The target was a DUF1871 family protein from Alphaproteobacteria, with this sequence: MSNGRNKYQSRENRARVRRILLQDWDPIGVRDIPEASDEYDGYADKAYVMLMDERATAESIAAYLYGIASDYMGLGHSAQGKEDARRVAETLVSLRPGFETH

The starting design was a minibinder of 94 residues: SLEEAAREAEIERIKDEIAGELKPVVERILRENPYISEEDLLRAAHLLTKQALKDRGIAKSDPRYNKAKIRTRTVLRIFVKDLFEKRDKALGLQ

A model of the two together, with the target as the first chain:
């Protein structure tokens, strides 16, 4: 009960990851479009599983996010895209202790 | 596999067709509404992309839907940014 595993805590934690991807990552620029506010929810939910269940490194999460942006979304390869994914992944990993203790 | 390649090619065809149809529409919206914000034009492009997929019978449950939608939006976002850069140059920066 002291980690982010109960139903309500996990929901709050997932919602926070969704907000981070929408506000801080946002590779195709939809953060200010209300009709697209769920655009990254699937990626956020998988990133949360990687973070909490698989205990993935920031490097692994960054590679996942970068692969989504560069390939799946069709943005192609760029140093900026790689750096953005790294920065967001590091933010997510920094949140893991709080997700586990609350 | 051949099945994976065929689906990818079909998604690319759908993206190319919708983007080609919508670029002139987006350009006309900006021309007719010179004070529209970039965010509002992108919103219009987003909604038009969803409608174009719906018109083709591609439902949200279709395995092609998400990739076709998001790649079309990527193309249109780049196009919109380019339109605003060109307009800004023509109107305000001498």
């Amino acid at each position: 009960m002291s980690n982010g595993r109960n139903k309500y805590q996990s929901r709050e934690n997932r919602a926070r990851v969704r907000r981070i991807l929408l506000q801080d990552w946002d590779p195709i620029g939809v953060r200010d479009i209300p009709e697209a506010s769920d655009e990254y929810d699937g990626y956020a939910d998988k990133a949360y599983v990687m973070l909490m269940d698989e205990r993935a490194t920031a490097e692994s999460i960054a590679a996942y996010l970068y692969g989504i942006a560069s390939d799946y979304m069709g943005l192609g390869h760029s140093a900026q895209g790689k750096e953005d994914a790294r920065r967001v992944a590091e933010t997510l990993v920094s949140l893991r202790p709080g997700f586990e203790t609350h | 596999s051949l099945e994976e390649a065929a689906r990818e090619a079909e998604i690319e065809r759908i993206k190319d067709e919708i983007a080609g149809e919508l670029k002139p529409v987006v350009e006309r919206i900006l021309r007719e509404n010179p004070y529209i914000s970039e965010e509002d034009l992108l919103r219009a492009a987003h909604l038009l992309t969803k409608q174009a997929l719906k018109d083709r019978g591609i439902a949200k449950s279709d395995p092609r839907y998400n990739k076709a939608k998001i790649r079309t939006r990527t193309v249109l976002r780049i196009f919109v940014k380019d339109l605003f850069e060109k307009r800004d140059k023509a109107l305000g920066l001498q």

The site had a loop side and a helical side. A target loop running from Pro27 to Ala36 mixed the nonpolar Ile28, Val30 and Ile33 with the acidic Asp32 and Glu35. Nearby, target helices presented Glu39, Asp71, Tyr72 and Met73, with Leu75 in the loop beyond. The binder's second helix lay against the stretch from Asp32 to Ala36, while its third reached across from Ile28 to Tyr72 and its neighbours.

Every structure and binding verdict here came from computation, and none from experiment. Each mutant was made from the best design so far and judged against it.

The first mutation was I70T, on the binder's third helix, where Ile70 had nestled among the target's Ile28, Glu39, Tyr72 and Met73. The verdict was that predicted binding worsened, and the starting design was kept. Thr70 still met Tyr72 and Met73 and formed a hydrogen bond to target Glu39, but it no longer packed against Ile28. Elsewhere, binder Arg77 gained a hydrogen bond to the backbone of target Pro27. The new polar contacts apparently could not repay the loss of a well-fitted nonpolar side chain.

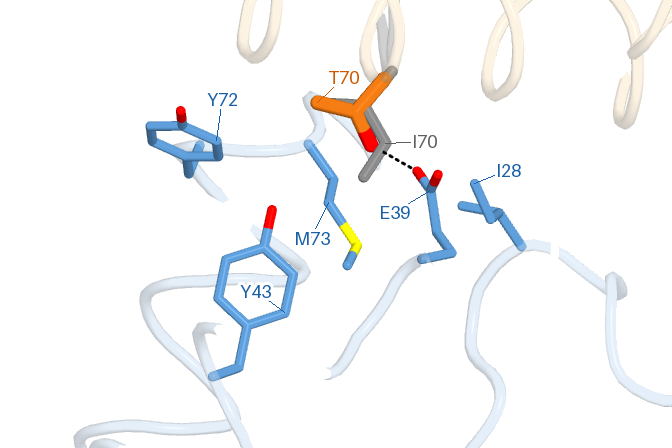
The I70T mutation, with the old side chain in gray, the new one in orange, and target Ile28, Glu39, Tyr43, Tyr72 and Met73 in blue. Only one of the repeated predictions is pictured each time, with dashes for its possible hydrogen bonds; the description keeps to bonds found in a majority of the models.

A turn earlier on the same helix, K67I replaced a lysine that had rested against target Tyr72. In the calculations, this appeared to compromise binding severely, and the lysine stayed. The mutant could not be placed reliably on the target, so its contacts were unknown. Possibly a side chain branched close to the backbone could not follow the aromatic ring as the flexible lysine had.

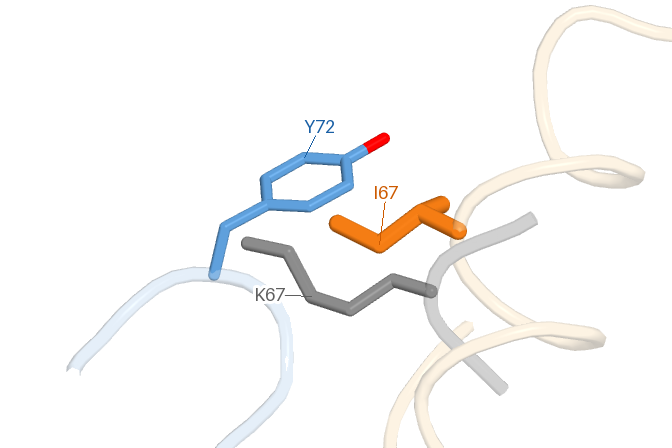
The K67I mutation beside target Tyr72.

On the binder's second helix, R43W removed an arginine that had lain against target Ile33 and formed a salt bridge with Glu35. The computed effect, judged against the best design so far, was a large reduction in binding, and the mutant was set aside. Trp43 touched both target residues and even donated a hydrogen bond to Glu35. Since the partners were the same, the likely cost was the missing positive charge, although the bulk of the ring may have contributed.

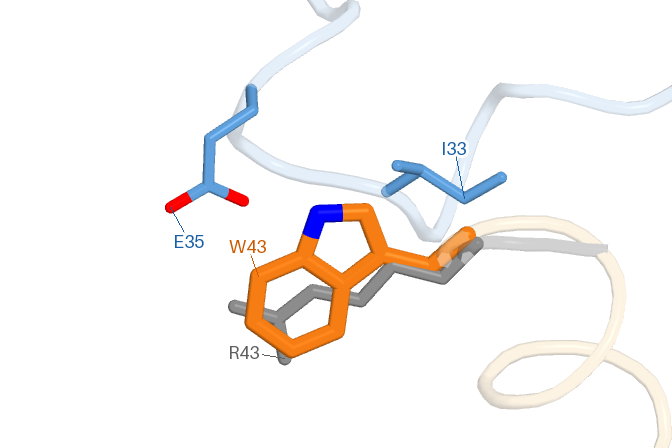
The R43W mutation with target Ile33 and Glu35.

R43P exchanged the same arginine, the partner of target Ile33 and Glu35, for proline. With it in place, the binder was predicted to fall far short of the best design so far, and Arg43 was retained. No dependable model of the complex emerged. Proline cannot pair with a carboxylate and lacks the amide hydrogen that a helix uses, so both the salt bridge and the local fold may have suffered.

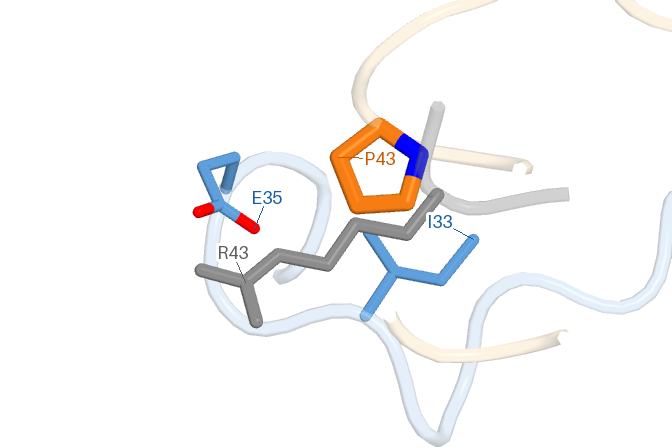
The R43P mutation with target Ile33 and Glu35.

R77V shortened a third-helix residue that had covered target Ile28 and Gly29 and hydrogen-bonded to the Ile28 backbone. Predicted binding held about steady, and the mutation was not adopted. Val77 only grazed Ile28, and the hydrogen bond was gone. That so much contact could be shed suggested that the arginine had offered little net benefit, perhaps because ordering and desolvating a long charged chain cost about as much as its contacts returned.

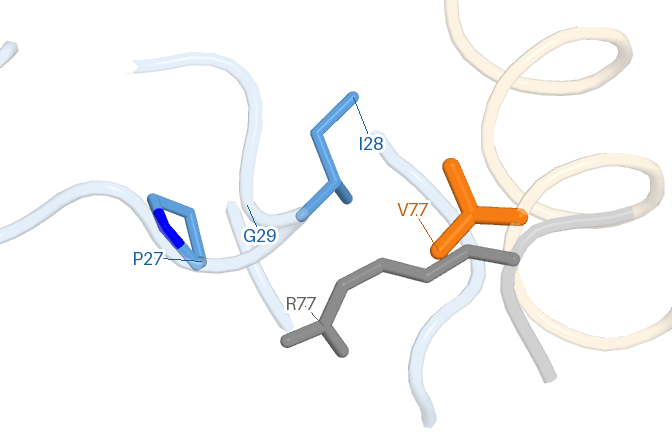
The R77V mutation near target Pro27, Ile28 and Gly29.

L47K put a positive charge on the second helix, where Leu47 had leaned against target Glu35. According to the modelling, it compromised binding badly, so the leucine remained. A salt bridge to Glu35 might have seemed plausible, but the mutant's position on the target was too uncertain to show one or to explain the loss. A nearby acid was evidently no guarantee that a lysine would help.

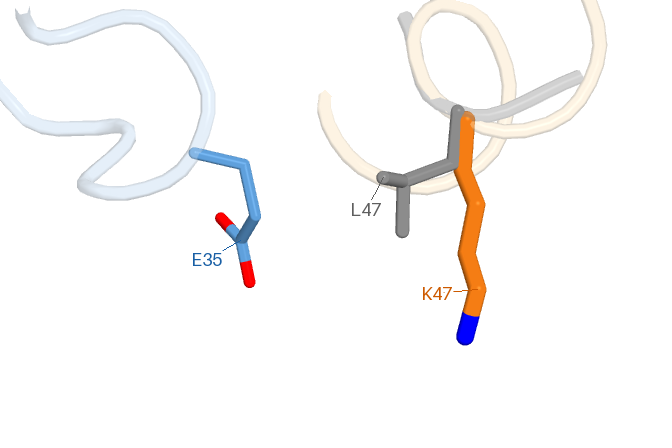
The L47K mutation beside target Glu35.

K67V placed a small branched residue where the binder's lysine had met target Tyr72. Its predicted effect relative to the best design so far was a steep reduction in binding, and it was dropped. Val67 still touched the tyrosine, but binder Arg71 lost its hydrogen bond to the backbone of target Asp71. Position 67 thus seemed to influence how its neighbour a turn away was seated, and valine's poor fit to helices may have added to the cost.

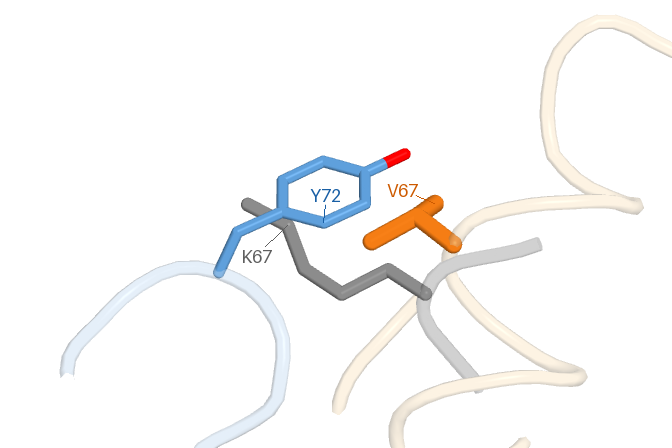
The K67V mutation beside target Tyr72.

N66V altered the adjacent third-helix residue, an asparagine that had only brushed target Tyr72. Carrying this mutation, the binder was expected to underperform the best design so far by a wide margin, and Asn66 was kept. The model settled on no trustworthy arrangement, and the slight original contact did not account for the result. The asparagine may have mattered more to the binder's own shape than to the interface.

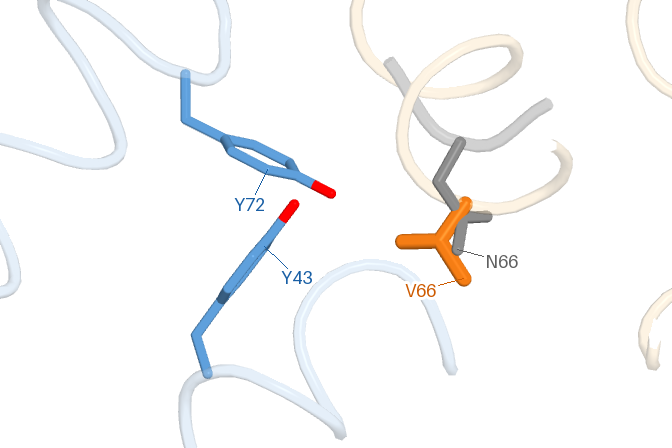
The N66V mutation with target Tyr43 and Tyr72.

K67L substituted leucine for the lysine that lay along target Tyr72. Predicted binding worsened, and the lysine again stayed. Leu67 maintained the tyrosine contact, while binder Leu42 and His46 gained contacts with target Ile33 and Val30, respectively. Binder Arg71, however, lost both its hydrogen bond to the target's Asp71 backbone and its packing against Met73. Leucine suits a helix better than valine or isoleucine, which may explain the smaller penalty, yet none of these nonpolar residues stood in for lysine.

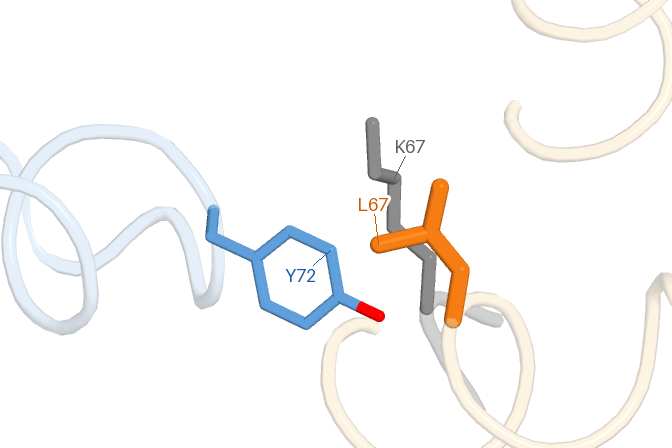
The K67L mutation beside target Tyr72.

T74V swapped a hydroxyl for a methyl group on the third helix. Thr74 had hydrogen-bonded to the backbone of target Met73 and touched Leu75. Against the best design so far, the computed effect was a reduction in binding, and the threonine was retained. Val74 packed against both target residues but could not form the hydrogen bond. Because the side chains are nearly the same shape, that bond was the likeliest source of the difference.

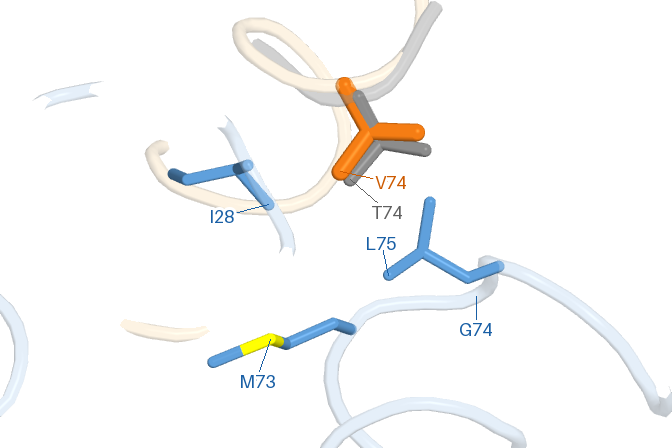
The T74V mutation among target Ile28, Met73, Gly74 and Leu75.

I70R brought a long, charged side chain to the place where the binder's isoleucine had contacted target Ile28, Glu39, Tyr72 and Met73. In the prediction it appeared to weaken binding greatly, and it was discarded. No reliable bound arrangement was found. Although Glu39 offered a possible partner, the surroundings were largely nonpolar and probably had neither the room nor the solvation for a guanidinium group.

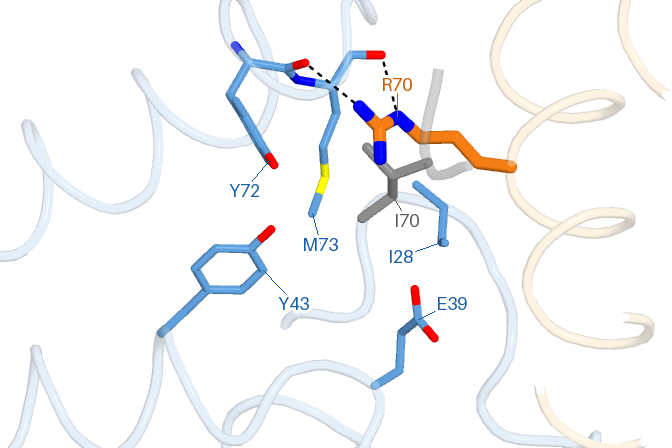
The I70R mutation among target Ile28, Glu39, Tyr43, Tyr72 and Met73.

H46R lengthened a second-helix residue that had sat against target Ala36. With arginine there, the binder was predicted to trail far behind the best design so far, so His46 remained. The modelled complex was too doubtful for its contacts to be read. One possibility was that the compact ring fitted close to the target loop in a space that arginine would overfill.

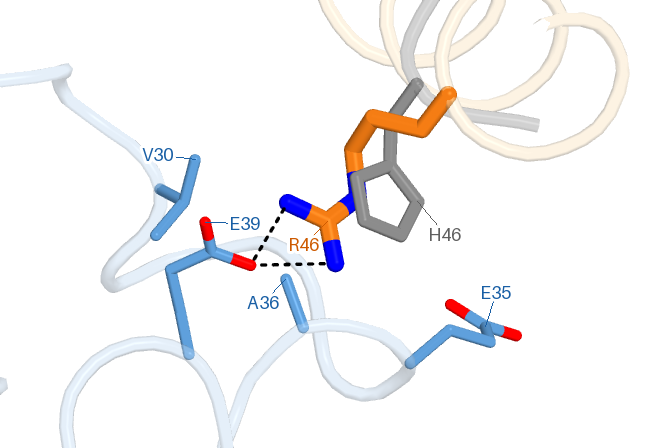
The H46R mutation with target Val30, Glu35, Ala36 and Glu39.

I70L changed only the branching of the binder residue lodged among target Ile28, Glu39, Tyr72 and Met73. The verdict was a sharp worsening of predicted binding, and Ile70 was kept. This mutant also lacked a credible placement. Nonpolar character alone was apparently insufficient. Threonine, which shares isoleucine's branch at the beta carbon, had been the least damaging replacement, hinting that the site selected for shape.

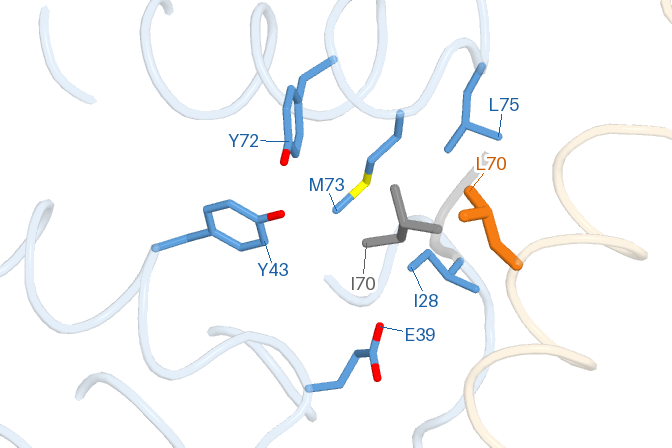
The I70L mutation among target Ile28, Glu39, Tyr43, Tyr72, Met73 and Leu75.

R77Y put an aromatic ring in place of the binder arginine that had lain over target Ile28 and Gly29 and bonded to the Ile28 backbone. In the calculations it appeared to boost binding greatly, and this mutant became the best design so far. Tyr77 packed against the same residues without the hydrogen bond, and binder Thr74 gained a contact with Ile28. Glycine leaves the backbone exposed, and a broad, rigid ring probably covered that surface better than either a mobile arginine or a short valine.

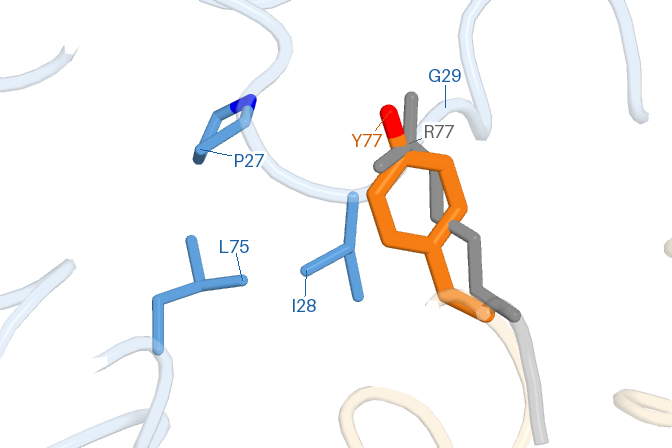
The R77Y mutation with target Pro27, Ile28, Gly29 and Leu75.

R73H was made on the third helix of the design carrying Tyr77. Arg73 had formed a salt bridge with target Glu39 in the starting design, but in this background it merely skimmed Ile28. The predicted effect, judged against the best design so far, was an improvement, and the mutation was carried forward. His73 hydrogen-bonded to the backbone of target Ile28 and packed against Ile28 and Val30. On the second helix, binder Arg43 gained contact with target Pro34, and binder Lys50 bonded to the backbone of Glu35. The compact ring seemed to let the target loop settle more closely against both helices.

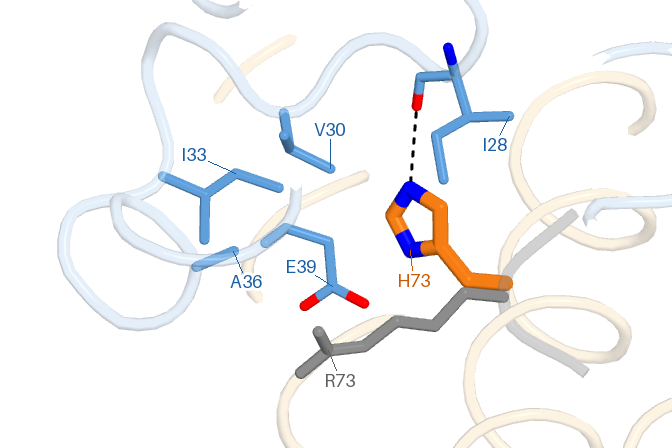
The R73H mutation with target Ile28, Val30, Ile33, Ala36 and Glu39.

L47M, made in the design with His73 and Tyr77, replaced the leucine that rested on target Glu35. With methionine in place, the binder was predicted to roughly match the best design so far, and Leu47 stayed. Met47 made no consistent contact with the target, and binder Lys50 lost its hydrogen bond to the Glu35 backbone. Those contacts may have contributed little, which suggested that the earlier penalty for lysine at position 47 had involved more than losing the leucine's packing.

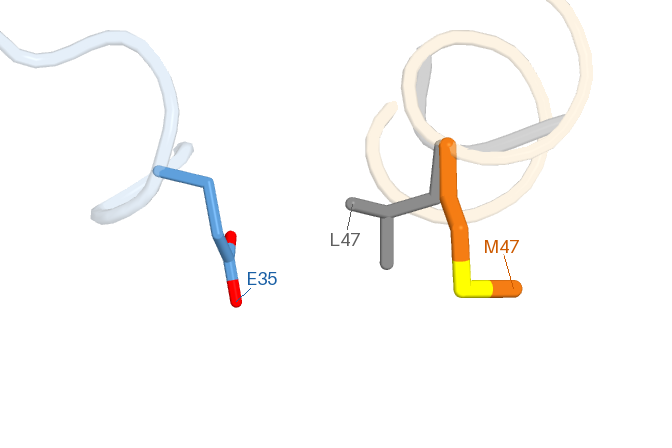
The L47M mutation beside target Glu35.

The best design overall carried R77Y and R73H. It ranked far above the starting design in predicted binding, and its interface was modelled with confidence. Its sequence was: SLEEAAREAEIERIKDEIAGELKPVVERILRENPYISEEDLLRAAHLLTKQALKDRGIAKSDPRYNKAKIRTHTVLYIFVKDLFEKRDKALGLQ

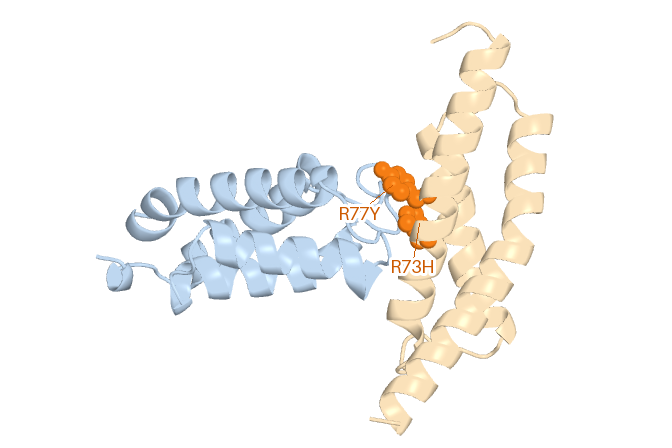
The whole final complex, with the target in pale blue, the binder in pale orange, and binder His73 and Tyr77 as orange spheres.

Taken together, the predictions favored rings facing the target loop from Ile28 to Val30: a tyrosine at binder position 77 to cover it, and a histidine at 73 to pack and reach its backbone. Elsewhere on the third helix they favored isoleucine at 70 in the largely nonpolar patch, a threonine hydroxyl at 74 for the target's Met73 backbone, lysine at 67 along target Tyr72, and asparagine at 66. Binder Lys69 and Arg71 formed salt bridges with target Glu39 and Asp71, though neither was varied. On the second helix, the preferences were arginine at 43 for target Glu35, histidine at 46, and leucine or methionine at 47.

The predictions disfavored new positive charges at binder positions 46, 47 and 70, despite the acids nearby, along with tryptophan or proline at 43. They also disfavored the aliphatic replacements tried at 66, 67 and 74, and even a change of branching at 70.